The target is a GDSL-like protein from Bacillota.

Target sequence: MSGKKRWMIGLGGVFTLLGGYTIYKFSQPPKNRPKDYQRQDKNRQLVACLGDSNTQGTMAYNFVNELATSMGEEGYDFINAGVNGDLVYNVLNRLDEVIICDPDYIIILIGTNDILAQLNKPNEIKFELKKHLPMKPNEAWFISNLTAVISKLKANTRAKIAILSLPLISEDTDSFAFKQAIEYSQQIQKIAQLEQITYLPLNEWQLKFLEENRESKRKKVKTSPFAFFMPSFKHYVLRKSWEEISQEAGLILTVDTVHQNKIAASMIEQLIRSFLETEE

Starting minibinder sequence: SDEDTRQALELYIMGPFLAQAFSFGDPDPDSPESKKRAREILAEIVEALVEAIKNGDNPKEVGREFLKALVEIAKEHGFPRVAELFQAMADQ

This is the structural model for those sequences.
């Protein structure tokens, strides 16, 4: 066995433990989750943010925490109802936890994983197992589930509801995921019109930004169902900032082609702030 | 090469994360029995990775052998859908 192979085996034990630490860190539940919430001040407005890993905020910038910090003195409290890996189906099956909080506003950002589950066979199986899916995801199923989510929230809360279109997936404009994020965002816009809720055009803002910043070095997206793991390891173990990770990967809106960097998170925050201030 | 070494280290780092896939098929992962099984599987995964490194000539071969071993570990412990996941990854 070569000396290089012996070094790799000797380091393997240490890096295996550090990988376990990484899993522990990104799996932490969000701050201000629904099950721990009790309304303390009737004069404050409660905003529930419903979504997936882009909302949970352990794999890139946490826009919920940023909003809670910046808008707390304006009388807003935030609940983080983000769950890593959730499809719209999974959100539909946990709405009661948000409904019982009696929010004044609900912000929906969901659908990215509905697309990621269709990338290839490994992703399909991984999401089926992890999220207990009853069928292979498709666009009609996404539309049906999202409509049901909005309908149930409208029927069971007094909240004003906004939905964001999907952030870009990958920066490779020829990729399936990129094109599907646009297609699904168009369906979100149609559903928001039909359901008479506020549409927040995140996809459109990000597409414009990408087109205006064409000079960025671009990297092909890895399609492994575990592609986000190495960026998380770099952050939690190697102590790199999300911004450093994003820049080193040559990505202008994400840290890993899915999870939002500072610029992208700022867009989400601006759209949400505008909605809250308009509806006040 | 430096790139081959970097890729092999990534496989080491990913080992526990790939082991987490076994919990996807476990209805009660927090039970004492499930925790014991998870530790046994992790030990088997580490041994499989070491063996793949010993037998492989390059990172691509090591990765392929490791995924094959993960398929067999999943079958041995009664996780056929997890075995399909690893097989699908190996086919990529």

All structures and binding effects described here are computed, not measured.

Does the Y12T mutant bind the target less or more avidly than the starting design, which is the reference until a mutant surpasses it? About equally avidly, by prediction. In binder helix 1, Y12 lies against target M8, I9 and G12 and hydrogen-bonds to the backbone of the first two, while its own backbone bonds to target T16. Threonine lacks these bonds and touches target G12 and F15, so the tyrosine seems dispensable. The reference keeps Y12.

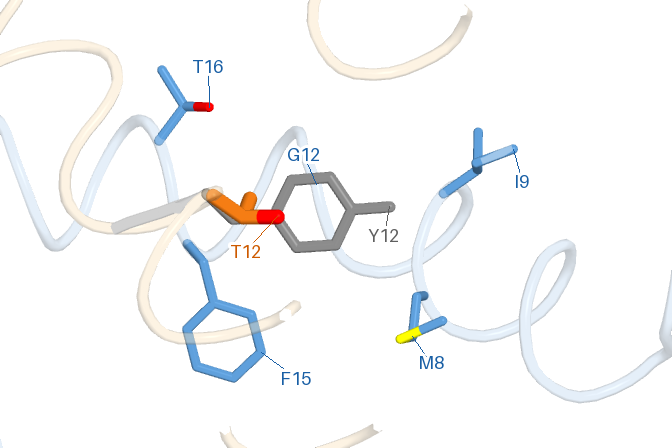
Y12T beside target M8, I9, G12, F15 and T16, with the old side chain gray, the new one orange and target residues blue. The close-ups each come from a single predicted structure, whose polar contacts are dashed; the text goes by what most predictions agree on, which may be fewer bonds.

Does A88V compromise binding relative to the reference? Yes, it is predicted to. In binder helix 4, either residue rests on target K121 and P122. Binder E84 gains contact with target I125, while binder I53 loses its packing against target K5. The branched valine may nudge the binder out of position, and A88 stays.

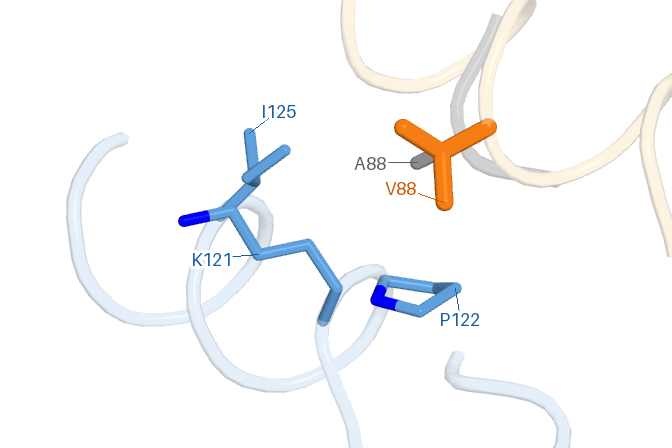
A88V with target K121, P122 and I125.

Is the F17Y mutant a better binder than the reference? Yes, it is modelled as the better binder. The helix 1 ring still meets target I23, F26, F226 and F229 but leaves F228, and binder M89 picks up target P225. Tyrosine preserves aromatic packing while adding a polar tip, though these contacts do not clearly explain the gain. F17Y is carried forward.

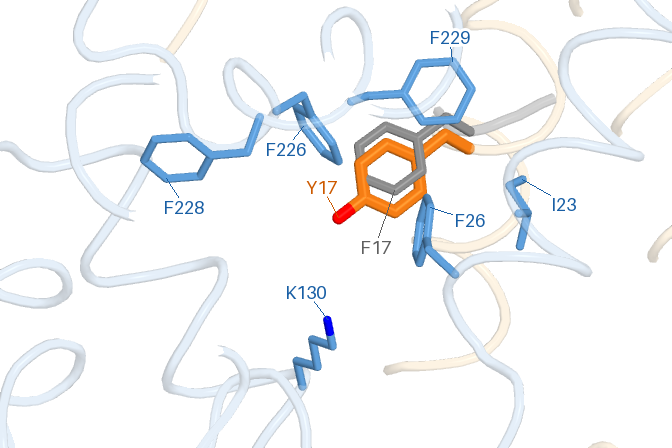
F17Y among target I23, F26, K130, F226, F228 and F229.

Will the target be bound less tightly after L18Y+R81F? Yes, far less tightly, the prediction says. Binder position 18 touches target F226 either way. In helix 4, F81 keeps the arginine's contact with target L129 but cannot form its salt bridge to E128. Binder I53 and L85 also part from target I9 and K126, respectively. The missing charge pair is a plausible cause, but neither mutation is tested alone, and both are dropped.

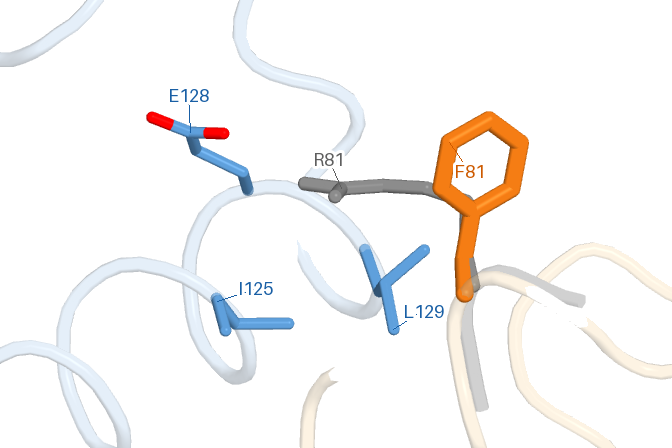
R81F with target I125, E128 and L129.

Does the A8K+R81E mutant gain or lose affinity compared with the reference? It is expected to lose a great deal. In the reference, binder A8 sits against target M8 and binder R81 pairs with target E128. The mutant cannot be placed reliably, so its contacts are unknown. Glutamate may repel target E128, and lysine may fit poorly against target M8, but their effects cannot be separated. Neither is kept.

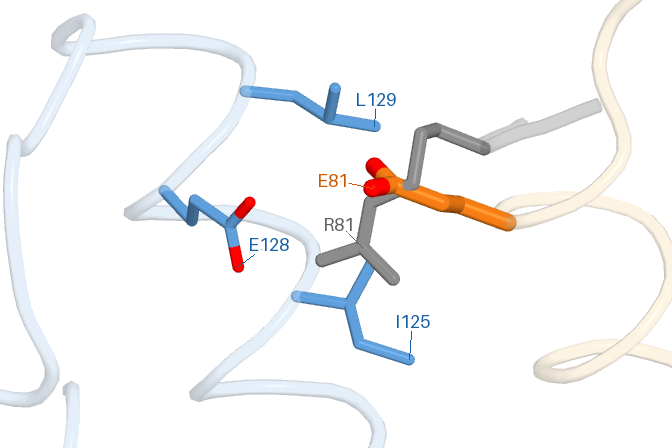
R81E, laid onto the earlier design's pose, with target I125, E128 and L129.

Is D2E positive, negative or null for affinity? Most likely null, as computed. This binder loop residue only grazes target K4 before and after. Keeping the charge and adding one methylene at the edge of the interface apparently matters little, and the reference is unchanged.

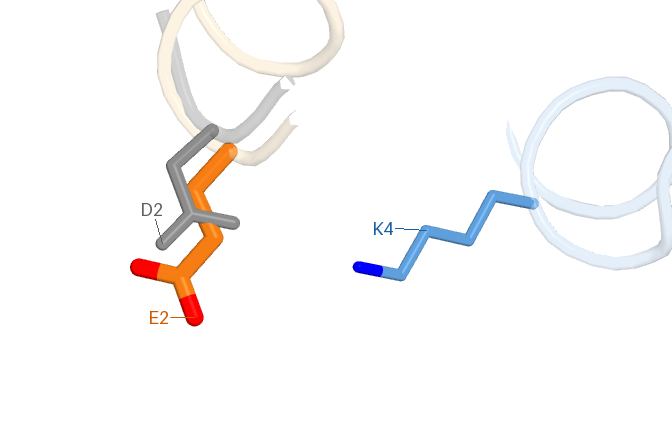
D2E near target K4.

Does the Q20V+L85I mutant bind less or more avidly than the reference? Less avidly, by prediction. In binder helix 1, V20 settles against target I23, which the glutamine only brushes. In helix 4, I85 holds target I125 and K126 but loses P122. Binder A21 and F86 both gain contact with target F226, so added contacts do not guarantee improvement. Either mutation could be responsible, perhaps because β-branched residues suit helices less well, and both are set aside.

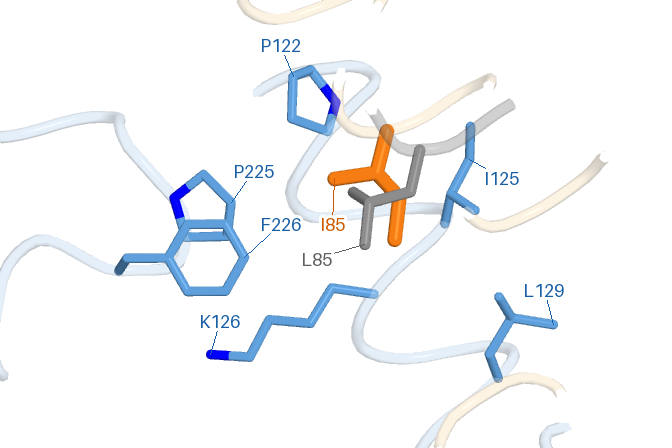
L85I with target P122, I125, K126 and F226.

Does I13Y compromise binding relative to the reference? Yes, modelled binding is weaker. Binder I13 reaches from helix 1 into a hydrophobic cluster of target F15, F229, M230 and F233. Tyrosine has the same partners, so the contacts alone give no reason. Its ring may be too large, or its hydroxyl costly to bury. I13 remains.

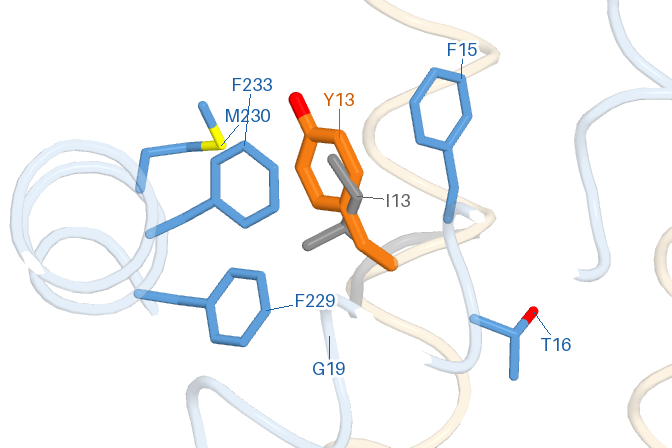
I13Y among target F15, F229, M230 and F233.

Is the P16F mutant a better binder than the reference? No, it is predicted to be a much poorer one. Binder P16 lies against target T16, G19 and G20, where the glycines allow a close approach. Phenylalanine also reaches target I23, as does binder Q20, and binder D4 forms a salt bridge with target K4. However, binder E10, M14 and K54 lose their packing on target M230, F229 and I9, respectively. The bulky ring probably wedges the surfaces apart, and the proline stays.

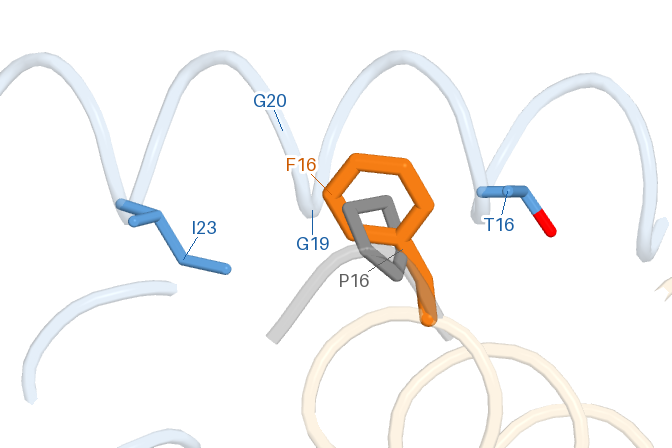
P16F with target T16, G19, G20 and I23.

Will the target be bound less tightly after L85W? Yes, less tightly in the computed comparison. Tryptophan retains the leucine's contacts with target P122, I125 and K126 and adds a hydrogen bond to the P122 backbone. Yet binder Y17 trades target I23 and F26 for F228, and binder M89 loses target P225. Making room for the indole may disturb packing elsewhere. L85 is retained.

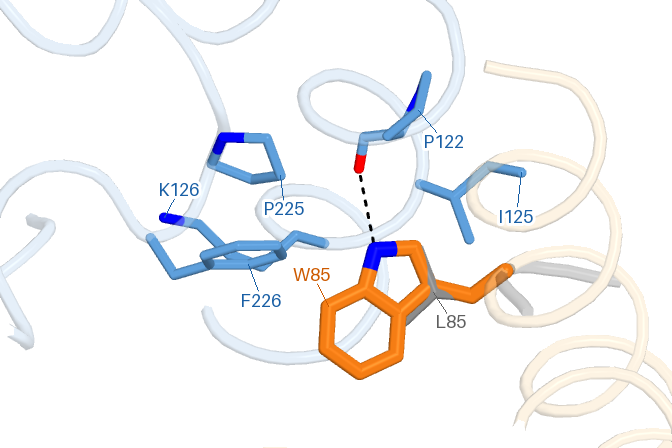
L85W with target P122, I125, K126 and P225.

Does the M14E mutant gain or lose affinity compared with the reference? Its predicted affinity falls sharply. Binder M14, in helix 1, rests on target F229. Glutamate touches both F229 and M230, while binder E10 loses target M230 and binder I53 loses target I9. The likely cost is stripping water from a charged group against a hydrophobic surface. The mutation is discarded.

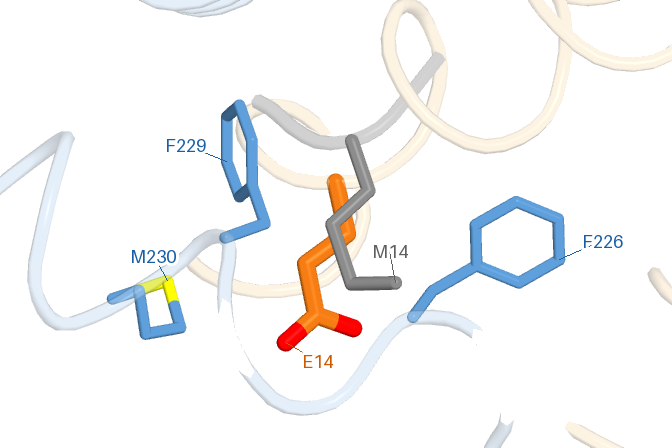
M14E with target F226, F229 and M230.

Is F24W positive, negative or null for affinity? Most likely positive, as modelled. Binder F24, in helix 1, contacts target L129 and K130, and tryptophan extends this to K126 and F226. Binder Y17 regains target F228, although binder M89 loses target P225. There seems to be room for a broader ring, which can cover the leucine and the nonpolar stems of the lysines. F24W joins F17Y in the reference.

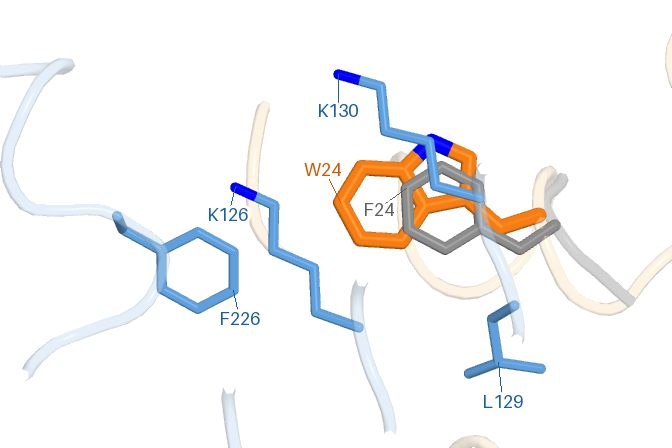
F24W with target K126, L129, K130 and F226.

Does the Y12W+G15I mutant bind less or more avidly than the reference? More avidly, by prediction. Binder W12 keeps the contact with target G12 and the bond from its own backbone to target T16. It also hydrogen-bonds to the target M8 backbone, which Y12 no longer does in the current reference. Binder I15 leans on target T16, where glycine has no lasting contact, and may also stiffen helix 1. Elsewhere, binder Y17 gains a hydrogen bond to target K130, and binder L85 loses target K126. Neither mutation can be credited alone, and both are carried forward.

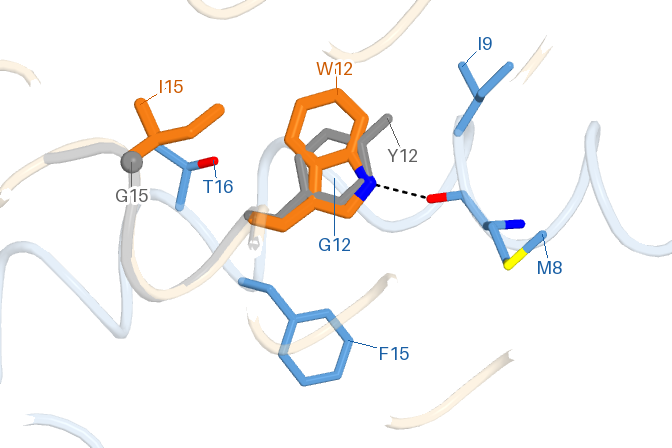
Y12W+G15I with target M8, I9, G12, F15 and T16.

Does M14I compromise binding relative to the reference? No, it is expected to roughly match it. Both side chains contact target F226 and F229. Taken with M14E, this suggests that hydrophobic character matters more here than exact shape. The reference keeps M14.

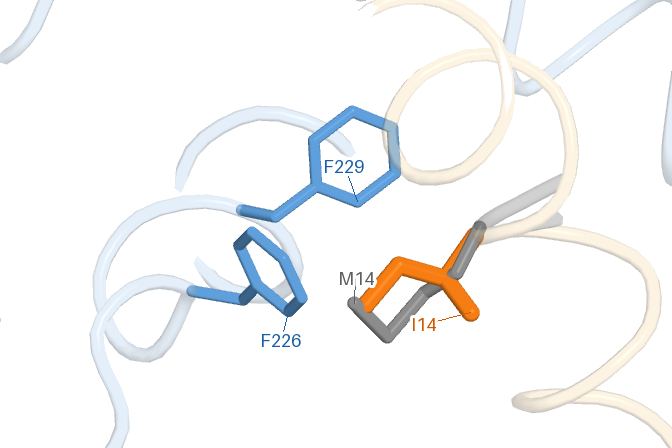
M14I with target F226 and F229.

The best design overall is Y12W+G15I+F17Y+F24W, which has a confidently modelled interface and is predicted to bind far better than the starting design.

Its sequence: SDEDTRQALELWIMIPYLAQAFSWGDPDPDSPESKKRAREILAEIVEALVEAIKNGDNPKEVGREFLKALVEIAKEHGFPRVAELFQAMADQ

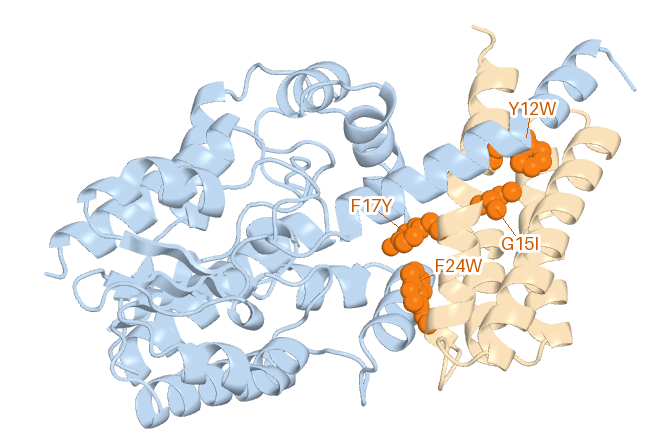
The final complex, with the target pale blue, the binder pale orange and the side chains changed by Y12W+G15I+F17Y+F24W as orange spheres.

For this target, the predictions favor a largely hydrophobic face on binder helix 1. They prefer tyrosine at 17 among the target's phenylalanines, tryptophan at 24 over target K126, L129 and K130, and the pair W12 and I15 along target M8, G12 and T16. Binder position 13 does better with isoleucine than tyrosine, 14 accepts methionine or isoleucine, and 16 favors compact proline opposite the target's glycines. Binder helix 2 adds contacts with target K5 and I9, though no mutant tests it directly. In helix 4, the favored residues are leucine at 85, alanine at 88 and probably arginine at 81 opposite target E128, a position changed only in double mutants.

The predictions argue most strongly against a negative charge at binder position 14, a bulky ring at 16 and the paired mutations that remove R81. They also disfavor extra bulk at 13, 85 and 88, even where it brings new contacts.